Interviewer: How does a small protein grip a surface where greasy side chains lie among charged and polar ones? That is the problem posed by this site on a DsrE family protein from Sporomusaceae.

The target is MLKAVLHVDEPIKWQLTLANTENLIADVGLENVTLEIIANAAAVKIFGSTESEVASVIEKMKELSNHNVKIIACRNALRANAINEDTLPSYITVVPAGITRIIKKQSEGYSYVKP

The starting minibinder is QEEIDFDGLTYVEARERVMAFFAEEIEAAREAGDPEMARAIRVERDATIDFLQELYRRRERASQ

Backbone model:
């Protein structure tokens, strides 16, 4: 079982991070991976955007969540960017601090990946 | 690229990175004029440091 946490901290990195996630699943097989994507800092701005380019990124997140990829947003980052967590898609999990989740996942044997 | 990758770090090095991360979040709360958020972040910081310290203690015991 390959376990990885992918860390995205800038909005421009979302497409690369999602592509890396898709490639990992394709290479290892969905039954052989456990993956989390954790967004903090400016990366959470994507959830407050209405731009059309963002819509395709959000749709890809939804597709990945349907394949048991957990997508997580940092509450501290959301608040700093004036994003109400109650407006997020239902498949987004919110945690108090993204770094704390990253530490916990590494303690559980997850590899850390920052695309 | 390895700023939050704790594999291979000493406790002192890991603690410094955690403190720096939370200092940035506390500053962002201050710039937003939200002292309640800054207080909440400090509480989370302290809890995270406690968890980090226990993680490193467990790693040390496992190596004996």
């Amino acid at each position: 079982m390959l376990k990885a946490v992918l860390h995205v901290d800038e909005p421009i990195k979302w497409q690369l991070t999602l592509a890396n996630t898709e490639n990992l699943i394709a290479d290892v097989g969905l039954e052989n991976v456990t993956l989390e994507i954790i967004a903090n800092a400016a990366a959470v701005k994507i959830f407050g955007s209405t731009e059309s380019e963002v819509a395709s990124v959000i749709e890809k997140m939804k597709e990945l969540s349907n394949h048991n990829v957990k997508i997580i947003a940092c509450r501290n980052a959301l608040r700093a960017n004036a994003i109400n967590e109650d407006t997020l898609p239902s498949y987004i999990t919110v945690v108090p601090a993204g770094i704390t989740r990253i530490i916990k996942k590494q303690s559980e044997g997850y590899s850390y990946v920052k695309p | 690229q390895e700023e939050i990758d704790f594999d291979g770090l000493t406790y002192v090095e890991a603690r410094e990175r955690v403190m720096a991360f939370f200092a940035e979040e506390i500053e962002a709360a201050r710039e937003a004029g939200d002292p309640e958020m800054a207080r909440a972040i400090r509480v989370e910081r302290d809890a995270t440091i406690d968890f980090l310290q226990e993680l490193y203690r467990r790693r040390e015991r496992a190596s004996q």

Designer: It has to cover the greasy parts without stranding polar groups away from water. The starting binder offers an N-terminal loop and two helices. All structures and outcomes here are computed, and none comes from an assay.

Interviewer: Would I4H+F22W likely compromise the binder's hold?

Designer: Binder Ile4, in the loop, rests against the target's His7, Ile99, Ile102 and Tyr112, while Phe22, in the first helix, meets its Ala97 and Ile99. Yes, the predicted hold weakens, and no reliable pose emerges. Histidine's polarity or tryptophan's bulk could be responsible.

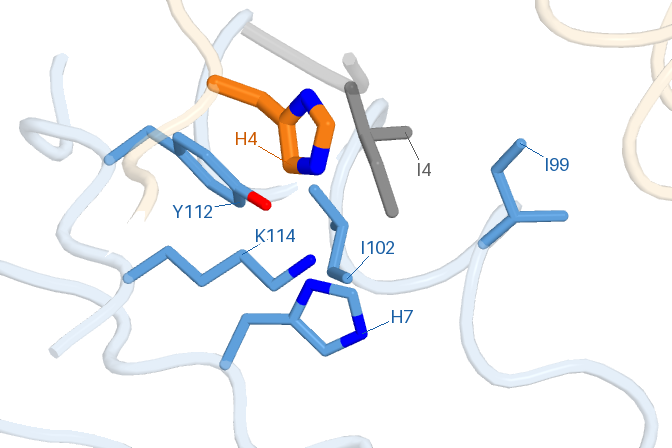
I4H overlaid on the earlier pose near target Ile99 and Tyr112, with the old side chain gray, the new orange and target residues blue. These views use one predicted model apiece and draw its polar contacts as dashes; the text follows the consensus of the predictions, so the two can differ.

Interviewer: Would ordering Q1G+I4L give me a better binder?

Designer: Gln1 only grazes target Lys114, and Ile4 adds a backbone hydrogen bond to target Gln106 to its packing. Yes, the prediction is far better, making this the best design so far. Leu4 keeps that bond and all its packing partners except His7, while binder Val18 and Leu52 now reach target Ile99 and Ile103. Leucine's shape may seat the binder better, though Gly1 could contribute.

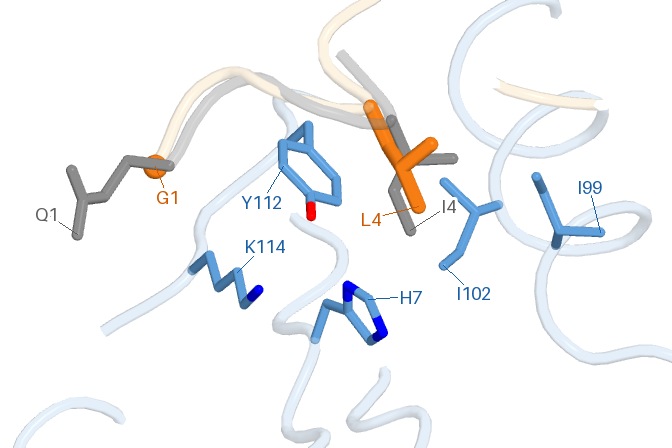
Q1G+I4L beside target Ile99, Ile102, Tyr112 and Lys114.

Interviewer: Is D5P+R17F deleterious to binding?

Designer: Loop residue Asp5 lies against target Tyr112, and Arg17, in the first helix, brushes target Ile99. Yes, it is predicted to be severely deleterious, with no dependable pose. Proline may constrain the loop badly, or the helix may miss its arginine.

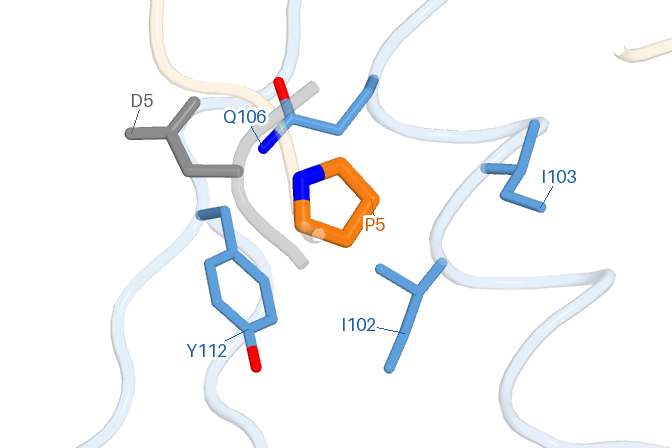
D5P near target Gln106 and Tyr112.

Interviewer: Does D5Q+R17S render the binder less effective?

Designer: It replaces the same neighbors of target Tyr112 and Ile99. Yes, computed binding is far less effective, and the pose is again uncertain. Proline alone therefore cannot explain both results. Asp5, Arg17 or both may matter more than their modest contacts suggest.

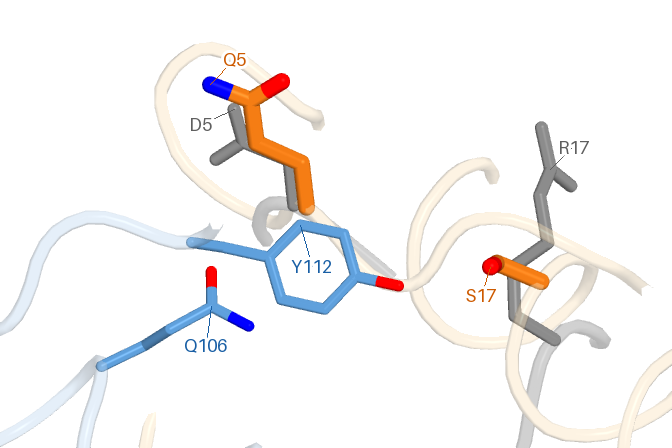
D5Q+R17S with target Gln106 and Tyr112.

Interviewer: Assess whether L4D+E44K damages binding.

Designer: Leu4 covers target Ile99, Ile102 and Tyr112. Glu44, in the second helix, hydrogen-bonds to target Asn76 and touches Pro96. It does; predicted binding suffers badly, leaving no credible pose. Burying aspartate among greasy groups is probably costly, but the charge reversal at 44 may also hurt.

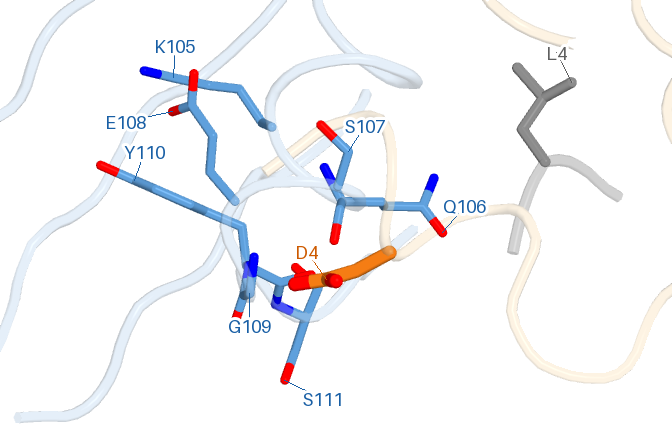
L4D overlaid on the earlier pose, with target Lys105 through Ser111.

Interviewer: Would E3V likely loosen the hold?

Designer: Loop residue Glu3 scarcely reaches target Lys114. Unlikely; the modelled hold stays about the same, and Glu3 remains. Valine meets target Tyr112, and binder Glu2 gains backbone bonds to target Asp9 and Lys114. Lost first-helix contacts with target Ile99 and Asn40 may offset these.

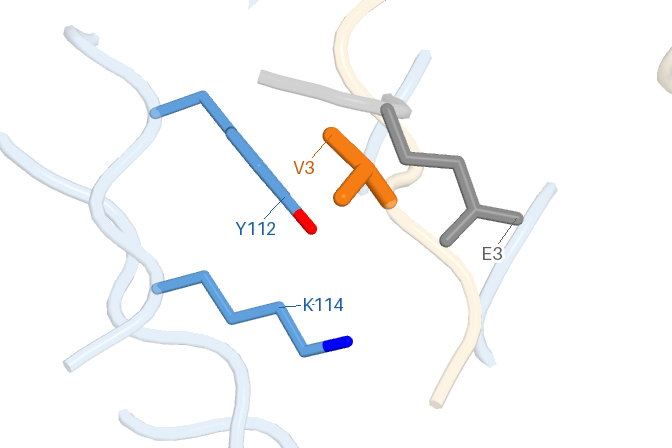
E3V beside target Tyr112 and Lys114.

Interviewer: Would ordering D5W+E44M get me a better binder?

Designer: Asp5 adjoins target Tyr112, and Glu44 bonds to target Asn76. No, the prediction is far worse, without a trustworthy pose. Tryptophan may crowd the loop, and methionine is a poor hydrogen-bond partner, but their effects cannot be separated.

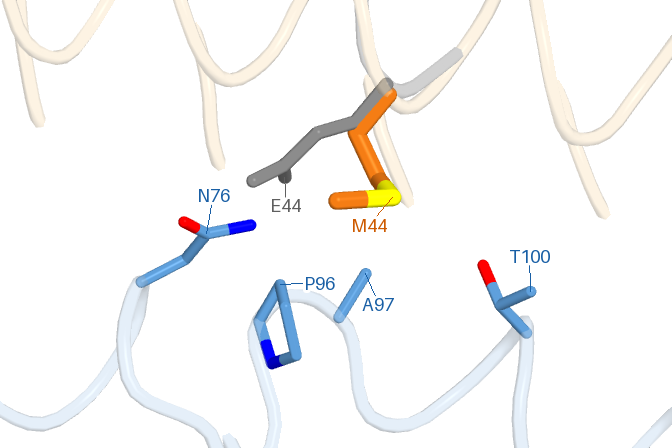
E44M overlaid on the earlier pose near target Asn76 and Pro96.

Interviewer: Is E44Q deleterious?

Designer: This changes only the glutamate touching target Asn76 and Pro96. No, it is predicted to be advantageous and becomes the best design so far. Gln44 keeps the Asn76 bond but leaves Pro96, and the binder loses contacts with target Ala80 and, through Leu52, Ile103. The contacts do not explain the gain. Perhaps a neutral amide makes the same bond at a lower cost in shed water.

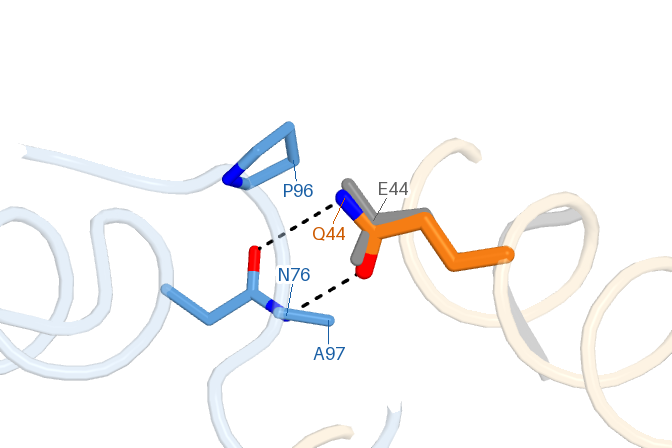
E44Q beside target Asn76, Pro96 and Ala97.

Interviewer: Does F22W+Q44E make the binder less effective?

Designer: Phe22 sits on target Ala97 and Ile99, and Gln44 bonds to target Asn76. Yes, far less effective in the prediction, with no settled pose. Restoring glutamate gives up the previous gain. Both mutants carrying Trp22 lose their pose, hinting that it is too large, though it never appears alone.

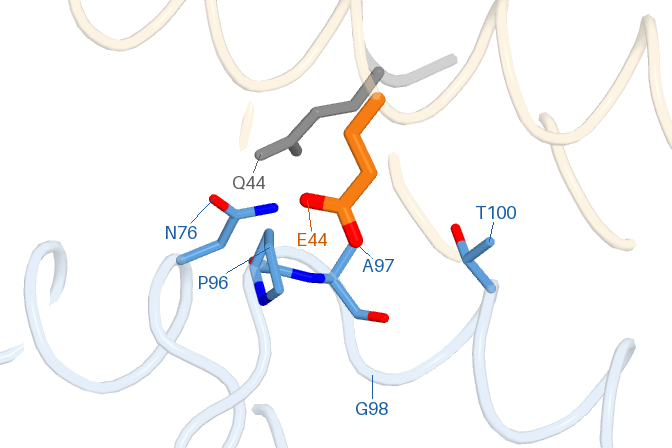
Q44E overlaid on the earlier pose near target Asn76, Pro96 and Thr100.

Interviewer: Assess whether F6L+M37F damages binding.

Designer: Loop residue Phe6 touches target Ile103 and bonds through its backbone to Gln106. Met37, in the second helix, lies on target Asn76 and Arg79. It doesn't; computed binding improves greatly, giving a new best design so far. Both replacements keep those contacts, and Leu6 also nestles against Gln106. Binder Gly1 gains backbone bonds to target Asp9 and Lys114, while Leu4 trades target Ile102 for Ile103. The loop may settle better, but neither mutation can take sole credit.

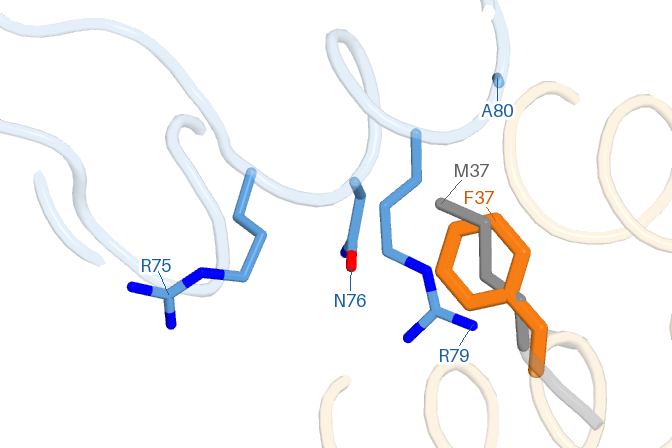
M37F beside target Asn76, Arg79 and Ala80.

Interviewer: Would E3V likely compromise the hold in this background?

Designer: Glu3 now rests on target Lys114. Unlikely; the predicted hold is essentially unchanged, so Glu3 stays. Valine again turns to target Tyr112, apparently exchanging one modest contact for another.

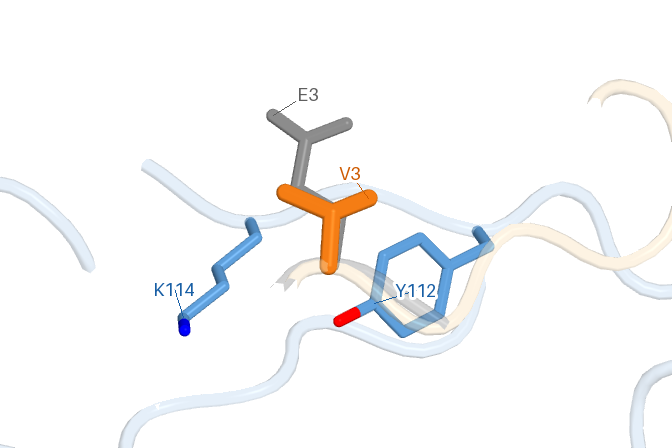
E3V with target Tyr112 and Lys114.

Interviewer: Would ordering L4S+F21Q give me a better binder?

Designer: Leu4 covers target Ile99, Ile103 and Tyr112, and Phe21, in the first helix, meets target His7 and Ile99. No, a worse one is expected. Ser4 keeps Tyr112 and the Gln106 backbone bond but loses both isoleucines, and Gln21 loses His7. Gly1's bonds go too. A new salt bridge from binder Glu3 to target Lys114 apparently cannot compensate.

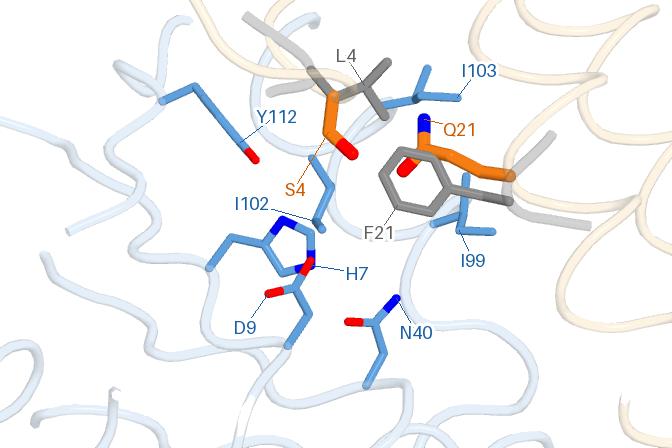
L4S+F21Q near target His7, Ile99, Ile103 and Tyr112.

Interviewer: Is F21M+E25M deleterious?

Designer: Phe21 touches target His7 and Ile99, and Glu25, a turn further along, hydrogen-bonds to target Asn76. No, it is predicted to be neutral and is not kept. Met21 retains Ile99, and Met25 touches Asn76 without the bond. Nonpolar packing may suffice, so neither the ring nor that bond looks essential.

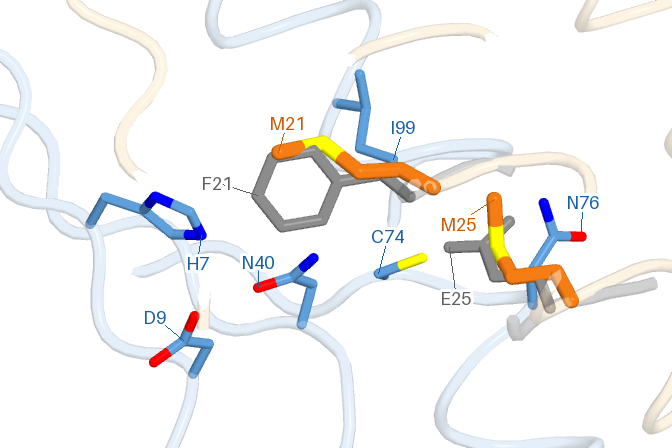
F21M+E25M near target His7, Asn76 and Ile99.

Interviewer: Does L4R+E25Q render the binder less effective?

Designer: Leu4 sits on target Ile99, Ile103 and Tyr112, and Glu25 bonds to target Asn76. Yes, modelled binding is far poorer, with no convincing pose. Since position 25 accepted methionine in the previous pair, a long, charged arginine on the greasy patch is the likelier cause.

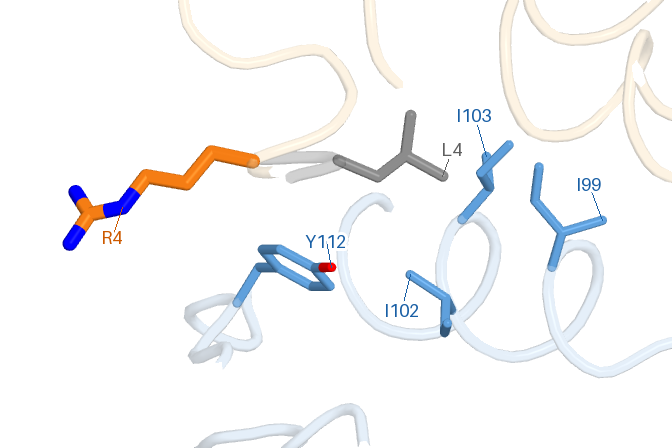
L4R near target Ile99, Ile102, Ile103 and Tyr112.

Interviewer: Assess whether F37D damages binding.

Designer: Phe37 leans on target Asn76 and Arg79. It doesn't; predicted binding is stable, and Phe37 stays. Aspartate forms a salt bridge with Arg79, which seems to replace the lost packing. The ring is therefore dispensable, hinting that Leu6 mattered in the earlier pair.

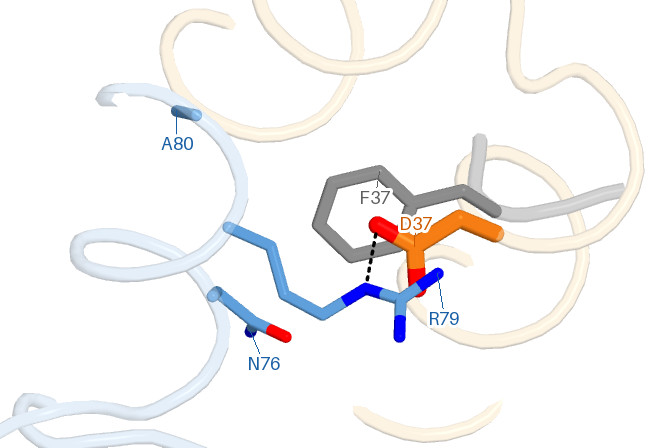
F37D beside target Asn76, Arg79 and Ala80.

Interviewer: Would L4Q+F21Q likely compromise the hold?

Designer: Leu4 and Phe21 share target Ile99, with Leu4 also on Ile103 and Tyr112, and Phe21 on His7. Yes, the predicted hold weakens sharply. Gln4 touches target His7, Ile99, Ile102 and Tyr112, while Gln21 keeps only Ile99, and binder Val18 loses it. Gln4 touches more than Ser4 did beside the same Gln21, yet fares worse, perhaps because burying an amide is costly.

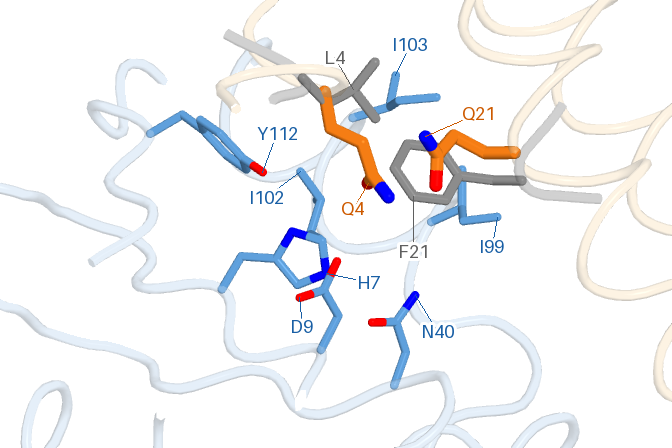
L4Q+F21Q near target His7, Ile99, Ile102 and Tyr112.

Interviewer: Would ordering A40E give me a better binder?

Designer: Ala40, in the second helix, has no lasting target contact. No, the prediction is an equivalent binder, so Ala40 remains. Glutamate pairs with target Arg79, while binder Val18 slips off target Ile99. An exposed salt bridge may add little, especially as binder Asp34 already pairs with that arginine.

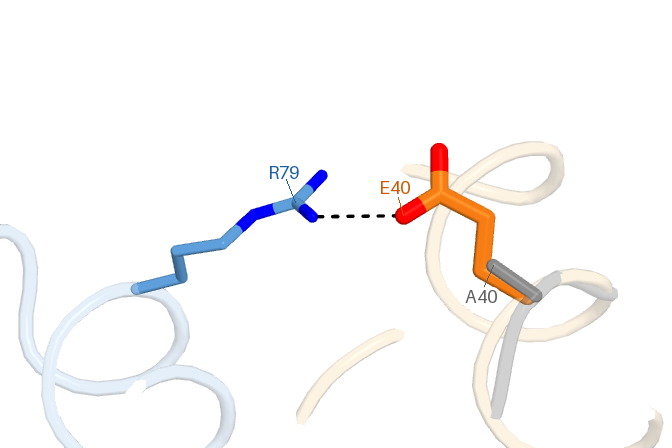
A40E beside target Arg79.

Interviewer: Is F37A+F51N deleterious?

Designer: Phe37 meets target Asn76 and Arg79, and Phe51, further along the second helix, spans target Ile103, Lys104 and Ser107. Yes, the predicted loss is large, and no reliable pose remains. Losing Phe51's broad nonpolar face is the likelier cause, although alanine at 37 also lacks aspartate's compensating salt bridge.

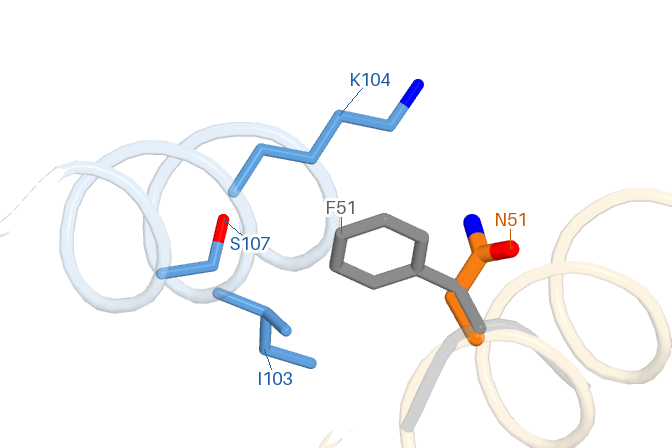
F51N overlaid on the earlier pose near target Ile103, Lys104 and Ser107.

Interviewer: Which design is best overall?

Designer: The one carrying Q1G+I4L+F6L+M37F+E44Q, which has a confidently modelled interface and is predicted to bind far better than the start.

Its sequence is GEELDLDGLTYVEARERVMAFFAEEIEAAREAGDPEFARAIRVQRDATIDFLQELYRRRERASQ

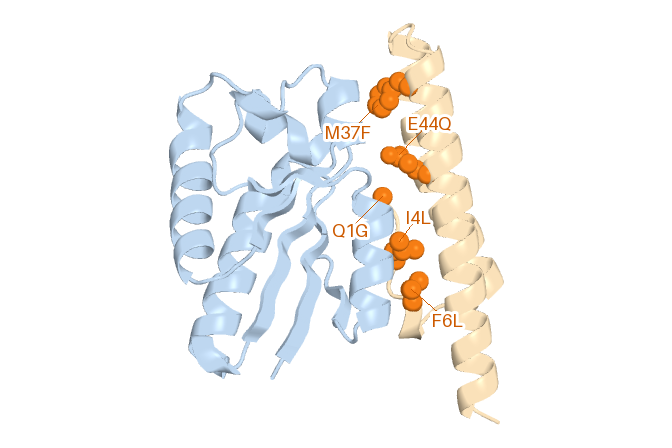
The final complex, with the target pale blue, the binder pale orange and side chains that differ from the start as orange spheres.

Interviewer: What does this target want from a binder?

Designer: The predictions favor nonpolar cover over the target's Ile99, Ile103 and Tyr112, supplied by binder Leu4, Leu6, Val18, Phe21, Phe22, Phe51 and Leu52. The loop's backbone bonds to target Gln106, Asp9 and Lys114, and binder Thr48 bonds to target Thr100. Beside target Asn76, neutral glutamine at binder position 44 is preferred to glutamate. Binder positions 3, 21, 25, 37 and 40 tolerate some change, and extra salt bridges to target Arg79 bring no predicted gain.

The predictions argue most consistently against polar or charged side chains at binder position 4. They also discourage tryptophan at 22 and replacing Asp5, Arg17 or Phe51, although all these warnings rest on paired mutations.